# Nanobody design against a cyclic nucleotide-binding domain

This site on a cyclic nucleotide-binding domain-containing protein from Bacteriovoracales poses a problem of mixed chemistry. Its strands and loops place serine, threonine and asparagine among aliphatic, aromatic and charged side chains. A binder has to cover the nonpolar patches while replacing the hydrogen bonds that buried polar groups once made with water.

Target sequence: MVTSIEEQIIDKLLRRGERITYSATSNLFYEGQIPVVAYLILSGNVHLTKNKKIKSTIGPGSLIGVKELMKNDAVEFSAVIMPETEVCFLSRSDIFDIMEERSDLSEHINQLLTA

Starting nanobody (VHH): QVQLVESGGGLVQPGGSLRLSCAASGSISSDYNYGWYRQAPGKQRELVAHILPDGIEIYADSVKGRFTISRDNAKNTVYLQMNSLKPEDTAVYYCNENEPPPADKYPRRGSGYTSWGQGTQVTVSS

Here is the predicted structure of the unmutated complex.
Amino acid sequence: MVTSIEEQIIDKLLRRGERITYSATSNLFYEGQIPVVAYLILSGNVHLTKNKKIKSTIGPGSLIGVKELMKNDAVEFSAVIMPETEVCFLSRSDIFDIMEERSDLSEHINQLLTA
Amino acid sequence: QVQLVESGGGLVQPGGSLRLSCAASGSISSDYNYGWYRQAPGKQRELVAHILPDGIEIYADSVKGRFTISRDNAKNTVYLQMNSLKPEDTAVYYCNENEPPPADKYPRRGSGYTSWGQGTQVTVSS
């Protein structure tokens, strides 16, 4: 569900996705959801939760839900975004466009999807 | 459309207790997130506690074990029970309601729906 992204690749993802900042705690994913976007964490924190417990906390440089988004699979954890956290979201179409560019980013995304 | 009104603040001695209430003028939704935030003079507003639709409760480390968030959907009210109060808990306390992104739609540009109350003062002093 979580993939760490190198900083030089983050800028390339930002050119494709849309940025959102959350001022209060909210949800990015519900456990068992088939996602319609993936989220790149730019600043702040996201909690992964299961059975009403926080299982991990993820910070900047993590891309969440990309494998599930592209494979049409359910996420295992709910994702709870903390206040003053900024994310960049990417649609399935955005990911396909990246893969068609035949770049270092497209190769990185392909490796994530095949792992 | 929904307005949030906080109540229950006041002056209390260290070690005392208060219960804050946040009443919604419309219906509260079981699908919405509700939380309490606080802002002391000269400081940024910070999370105190948040309750999510699935029942998970998030607390700031500074209040864990002392404060409890809850909601009563039948009364359209969210509560914050504050025990063992300390002078550093002195702040204006704000209620927040927000709609999580729909599972079947793209996120809205910006943070989406969110609403804040006007605040209630809590002062902990001997």
């Amino acid at each position: 569900m979580v993939t760490s992204i190198e900083e030089q690749i983050i800028d390339k993802l930002l050119r494709r996705g849309e940025r959102i900042t959350y001022s209060a705690t909210s949800n990015l994913f519900y456990e068992g959801q088939i996602p319609v976007v993936a989220y790149l964490i730019l600043s702040g924190n996201v909690h992964l939760t299961k059975n009403k417990k926080i299982k991990s906390t993820i910070g900047p440089g993590s891309l969440i839900g990309v494998k599930e988004l592209m494979k049409n699979d359910a996420v295992e954890f709910s994702a709870v975004i903390m206040p003053e956290t900024e994310v960049c979201f990417l649609s399935r179409s955005d990911i396909f466009d990246i893969m068609e560019e035949r770049s270092d980013l497209s190769e990185h995304i392909n490796q994530l999807l095949t792992a | 459309q929904v307005q949030l009104v906080e109540s229950g603040g006041g002056l209390v001695q260290p070690g005392g207790s208060l219960r804050l209430s946040c009443a919604a003028s419309g219906s509260i939704s079981s699908d919405y997130n509700y939380g309490w935030y606080r802002q002391a003079p000269g400081k940024q507003r910070e999370l105190v506690a948040h309750i999510l639709p699935d029942g998970i409760e998030i607390y700031a480390d500074s209040v864990k074990g002392r404060f409890t968030i809850s909601r009563d959907n039948a009364k359209n009210t969210v509560y914050l029970q504050m025990n063992s109060l300390k002078p550093e808990d002195t702040a204006v306390y704000y209620c927040n309601e927000n709609e999580p992104p729909p599972a079947d739609k793209y996120p809205r540009r910006g943070s989406g729906y969110t609403s804040w109350g006007q605040g209630t003062q809590v002062t902990v002093s001997s």

Numbering runs sequentially along each chain, not by an antibody scheme. All structures here are predicted, and every outcome is computed from their interfaces rather than measured. Each variant is built on, and compared with, the reference: the best design so far.

## 1. N33Q

Asn33, in the binder's CDR1, hydrogen-bonds to target Ser26 and Asn27. Lengthened to glutamine, it gives a variant that underperforms the starting design by a wide margin in silico. No reliable binding pose emerges. Glutamine keeps the amide but adds a methylene, which may upset the spacing of this polar cluster.

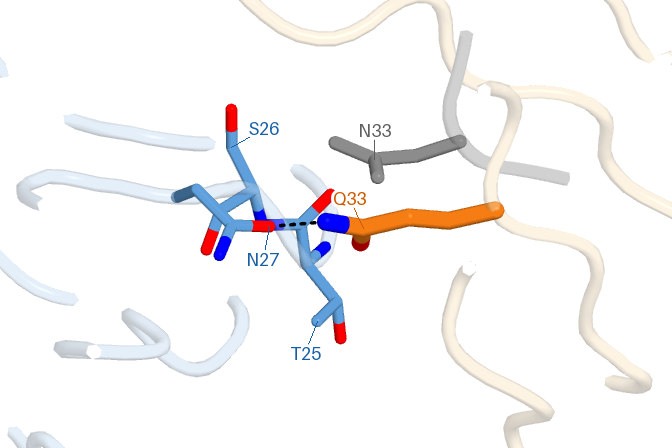
N33Q near target Thr25, Ser26 and Asn27, with the old side chain gray, the new one orange and target residues blue. Each close-up shows one of several predicted models, with close polar atoms joined by dashes; the text goes by what most predictions agree on, which may be fewer bonds.

## 2. D54L

This mutation replaces CDR2 Asp54, which only grazes target Lys52, with leucine. In silico the variant underperforms, and its placement on the target is uncertain. So light a contact explains little, though the aspartate may support the CDR2 turn or offer a useful charge near the lysine.

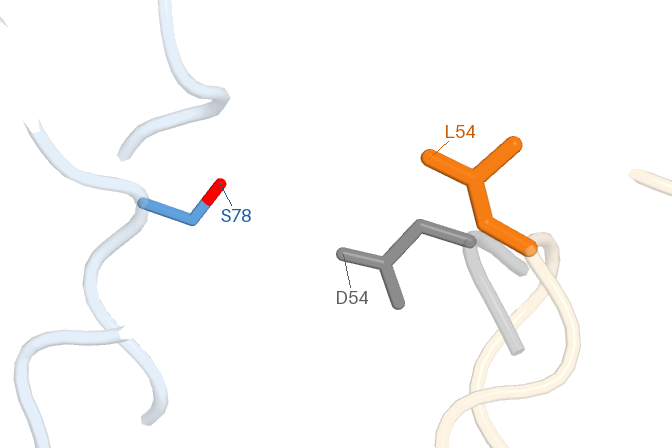
D54L laid onto the reference pose, with target Ser78.

## 3. P101L

Leucine takes the place of CDR3 Pro101, which lies lightly against target Tyr22, Ser26, Asn27 and Tyr30. The variant underperforms heavily in silico. The complex cannot be modelled with confidence. Proline restricts the backbone, so its value may lie in shaping CDR3 more than in touching the target.

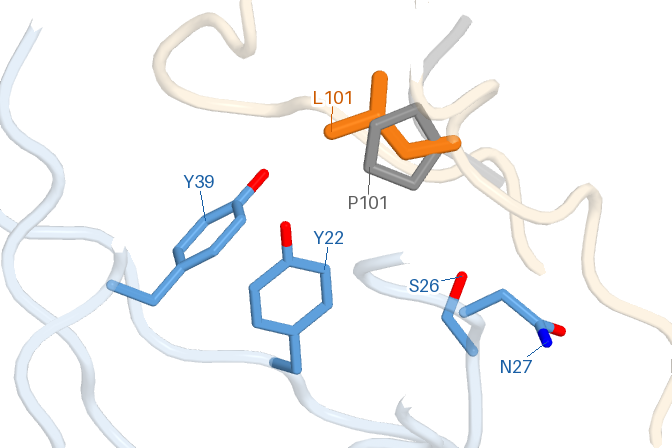
P101L with target Tyr22, Ser26, Asn27 and Tyr39.

## 4. N33Q and P100E

N33Q, at the binder's link to target Ser26 and Asn27, is paired with glutamate in place of CDR3 Pro100, which rests on target Asn27 and Tyr30. Together they underperform badly in silico, and no dependable pose is found. Since N33Q does the same alone, the glutamate's effect cannot be judged.

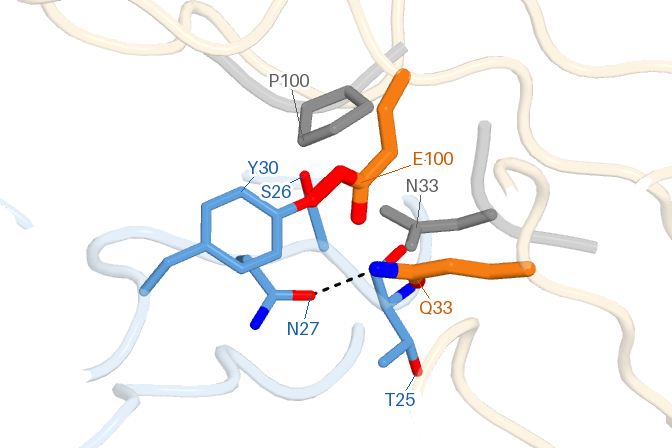
N33Q and P100E with target Thr25, Ser26, Asn27 and Tyr30.

## 5. I58V

CDR2 Ile58, which packs against target Met82, is shortened to valine. The result underperforms the reference in silico.

Val58 still reaches Met82. Binder His50 gains a hydrogen bond to target Thr25 and binder Ser111 one to the backbone of target Ser23, but binder Asn98 loses its bond to the Thr25 backbone. That loss, or thinner nonpolar coverage, may outweigh the gains.

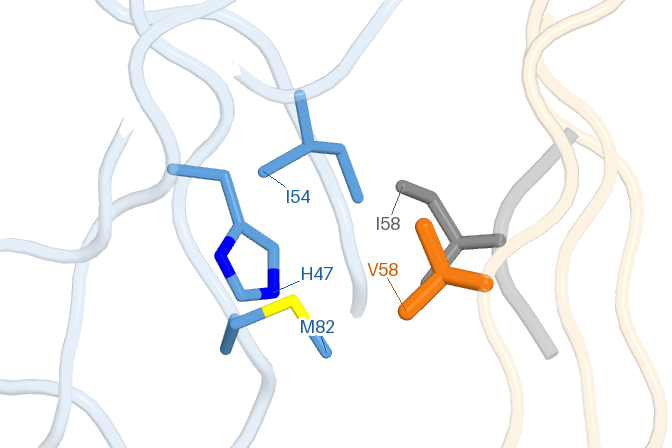
I58V with target His47, Ile54 and Met82.

## 6. P107L

Pro107 in CDR3 sits against a hydrophobic patch formed by target Ile20, Val37, Tyr39 and Phe89. With leucine here, the variant greatly underperforms in silico and has no trustworthy pose. Being nonpolar is evidently not enough: the patch probably suits proline's compact ring and the backbone bend it imposes.

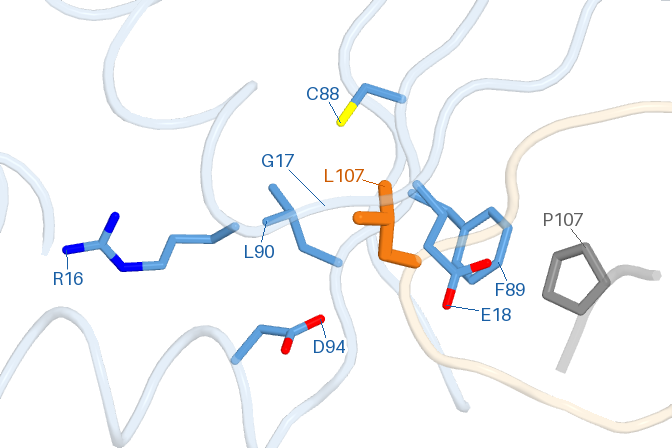
P107L laid onto the reference pose, with target residues including Glu18, Phe89 and Leu90.

## 7. S111G

CDR3 Ser111 brushes target Ile20, Thr21 and Tyr22, and this mutation removes its side chain. The variant outperforms the starting design in silico and becomes the reference. Gly111 stays in faint contact with Ile20 and Tyr22. No new interaction explains the gain, but glycine may let the loop settle more comfortably against the target strand.

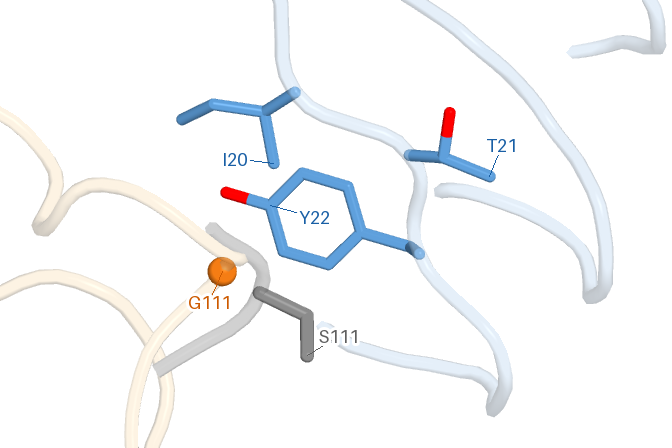
S111G with target Ile20, Thr21 and Tyr22.

## 8. P53N

Asparagine replaces CDR2 Pro53, which has only a glancing contact with target Asn27. In silico this outperforms the reference, and P53N is carried forward alongside S111G.

Asn53 hydrogen-bonds to target Asn27 and Tyr30. Binder Ile58 gains packing on target Val80 and binder Pro101 on Asn27, while binder Pro100 leaves Tyr30. The likely benefit is an amide that can donate and accept hydrogen bonds where proline's side chain can do neither.

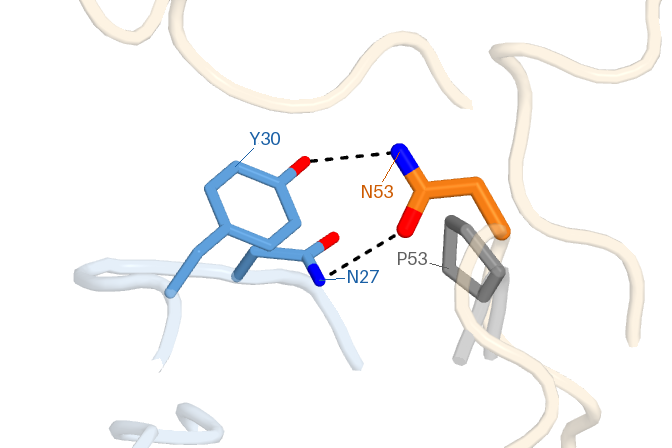
P53N with target Asn27 and Tyr30.

## 9. D104G and T114Q

Two CDR3 residues change: Asp104, at the edge of target Val36, becomes glycine, and Thr114, just touching target Ser23, becomes glutamine. The pair outperforms in silico, so both mutations join the reference.

Gln114 hydrogen-bonds to Ser23, while Gly104 skims target Gln33 and Val36. Binder Pro101 loses its packing on target Asn27, and binder Ala103 its backbone hydrogen bond to Gln33. Glutamine's reach may help, as may removing a charge beside valine, but neither mutation is tested alone.

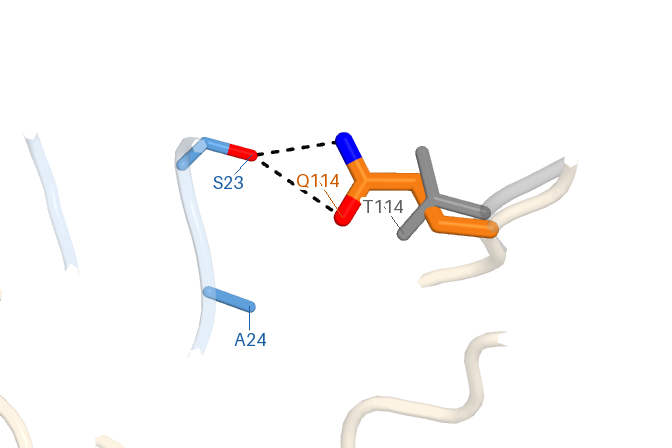
T114Q with target Ser23 and Ala24.

## 10. H50Y and G111L

CDR2 His50, which packs against target Thr25 and hydrogen-bonds to its backbone, becomes tyrosine. CDR3 Gly111, lying lightly on target Ile20 and Tyr22, becomes leucine. This combination underperforms sharply in silico.

Tyr50 keeps the packing but not the hydrogen bond, and Leu111 presses against Ile20. Binder Ile56 replaces Ile58 against target Ile54, and hydrogen bonds vanish between binder Asn53 and target Tyr30 and between binder Asn98 and target Ser26. The added bulk may shift the binder off its polar partners, though either mutation could be responsible.

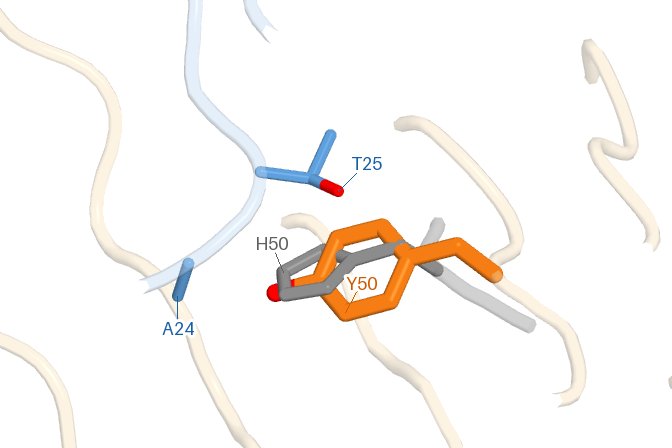
H50Y with target Ala24 and Thr25.

## 11. Y106R

Arginine is substituted for CDR3 Tyr106, whose ring covers target Val37, Phe89 and Ser91. The variant runs level with the reference in silico and is not kept. Arg106 gives up that packing for a salt bridge to target Glu18, and the two kinds of contact appear roughly to balance.

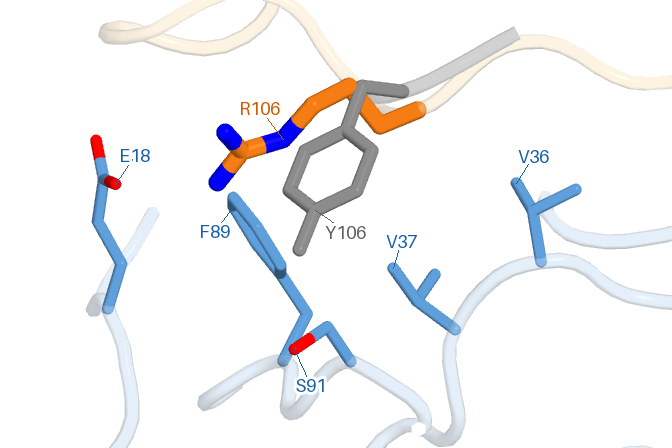
Y106R with target Glu18, Val36, Val37, Phe89 and Ser91.

## 12. R109H

CDR3 Arg109 forms a salt bridge with target Glu18 and is changed to histidine. In silico the variant neither outperforms nor underperforms, so the reference stands. His109 has no persistent contact with the target. The salt bridge therefore seems to add little, perhaps because water competes well for both charges.

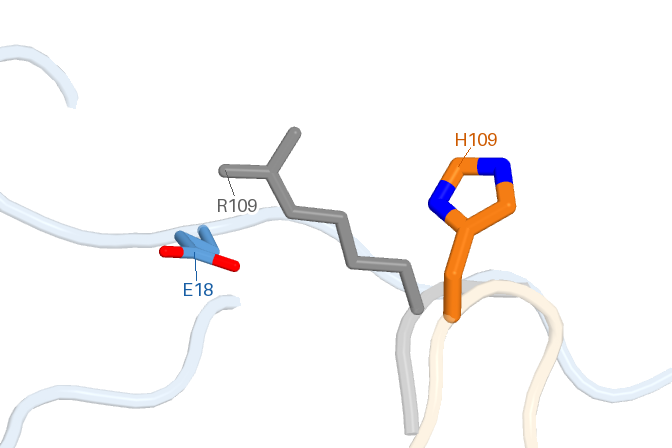
R109H with target Glu18.

## 13. N98H

Asn98 in CDR3 hydrogen-bonds to target Ser26 and to the backbone of target Thr25. Histidine in its place underperforms in silico.

His98 bonds to and packs against Ser26 but misses the Thr25 backbone, and the binder's framework Trp116 loses contact with target Ala24. The ring probably cannot bridge the neighbouring target residues as the smaller amide does.

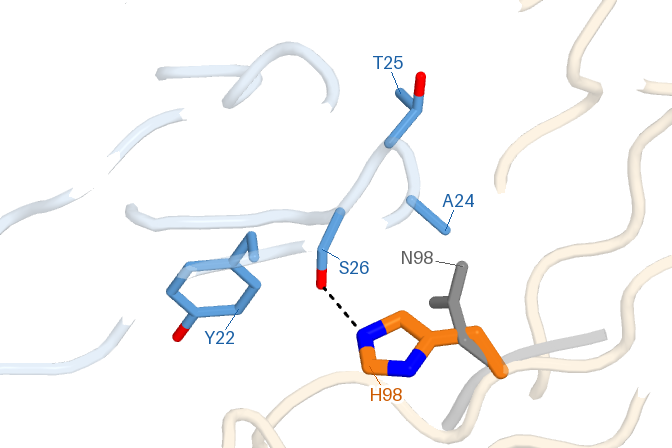
N98H with target Tyr22, Ala24, Thr25 and Ser26.

## 14. H50Q

Binder His50, with its packing and backbone hydrogen bond to target Thr25, is now mutated alone, to glutamine. The variant underperforms the reference in silico.

Gln50 retains only the packing. Binder Ile58 also leaves target Ile54, and binder Trp116 leaves target Ala24. Both tyrosine and glutamine miss the backbone bond, suggesting that histidine holds a polar atom at just the distance and angle required.

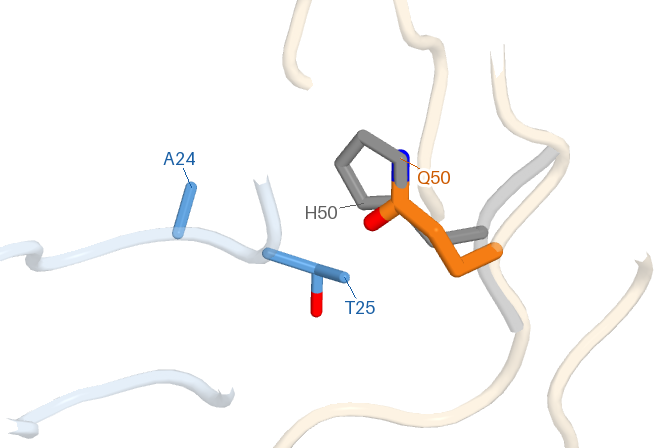
H50Q with target Ala24 and Thr25.

## 15. N33Q

N33Q is tried on the current reference, where binder Asn33 hydrogen-bonds to target Asn27. It underperforms in silico, though by less than it did on the starting design.

This time a pose is retained, and Gln33 still bonds to Asn27. Binder Pro101 replaces Pro100 against that residue, and binder Asn98 loses its bond to target Ser26. The extra length seems to disturb the neighbours even when the amide keeps its own partner.

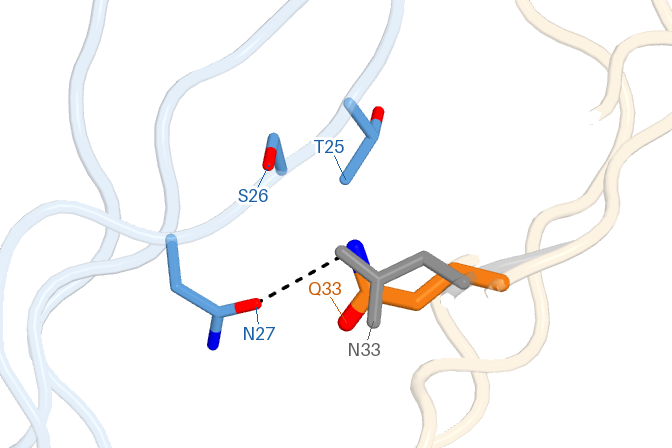
N33Q with target Thr25, Ser26 and Asn27.

## 16. N96F

Phenylalanine replaces Asn96, at the base of CDR3, which makes marginal contact with target Ala24. In silico the variant underperforms severely.

Phe96 packs against Ala24, but binder Trp116 no longer does. The bond from binder Asn98 to target Ser26 is lost, and binder Pro101 again replaces Pro100 against target Asn27. The ring probably crowds a space that is already well filled.

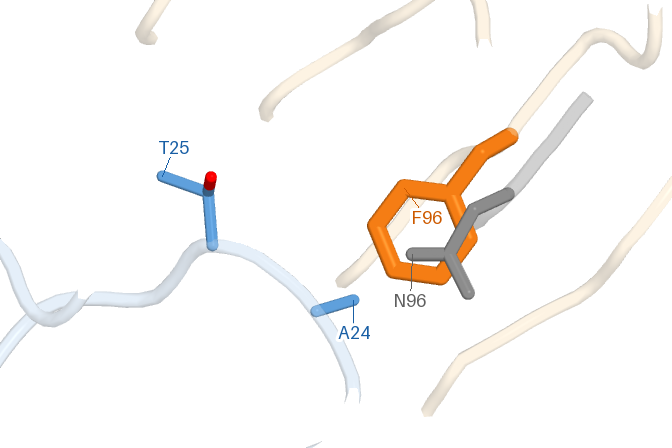
N96F with target Ala24 and Thr25.

## What the predictions favor

The best design is variant 9, which carries P53N, D104G, S111G and T114Q. It far outperforms the starting nanobody in silico, and its interface is predicted with confidence.

Final sequence: QVQLVESGGGLVQPGGSLRLSCAASGSISSDYNYGWYRQAPGKQRELVAHILNDGIEIYADSVKGRFTISRDNAKNTVYLQMNSLKPEDTAVYYCNENEPPPAGKYPRRGGGYQSWGQGTQVTVSS

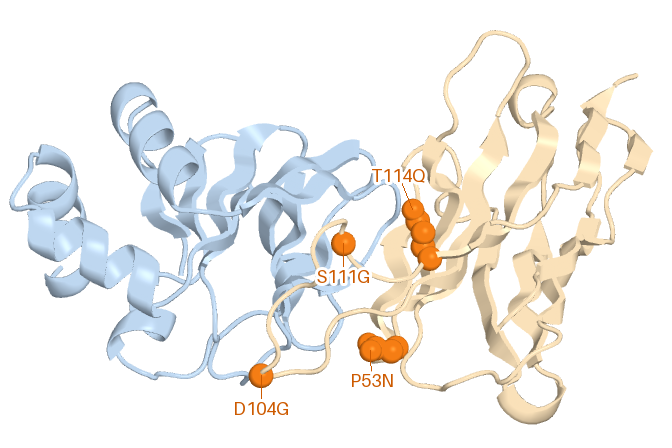
The final complex, with the target pale blue, the binder pale orange and side chains that differ from the start as orange spheres.

The modelled interface centres on target Ser23 to Asn27, where the predictions favor polar side chains of closely matched length. Binder His50 and Asn98 bond to the Thr25 backbone, Asn98 also to Ser26, and Asn33 to Asn27. Around them, binder Asn53 reaches target Tyr30, and Gln114, tested only with Gly104, reaches Ser23. The framework contributes too, although these positions go untested: Tyr37 bonds to Thr25, Tyr37 and Trp116 cover target Ala24, and Tyr37 and Leu47 cover target Pro83.

On the nonpolar flanks, the predictions favor binder Ile58 over valine against target Ile54, Val80 and Met82, and binder Pro107 over leucine against target Val37, Tyr39 and Phe89. They also favor keeping Pro101 and Asp54 in the binder, with glycine at 111. Binder positions 106 and 109 each tolerate the one substitution tried, and salt bridges to target Glu18 bring no clear predicted advantage.

The changes to avoid are leucine in place of those CDR3 prolines, added bulk at binder positions 33, 96 and 98, and any replacement that gives up a hydrogen bond to the Thr25 backbone.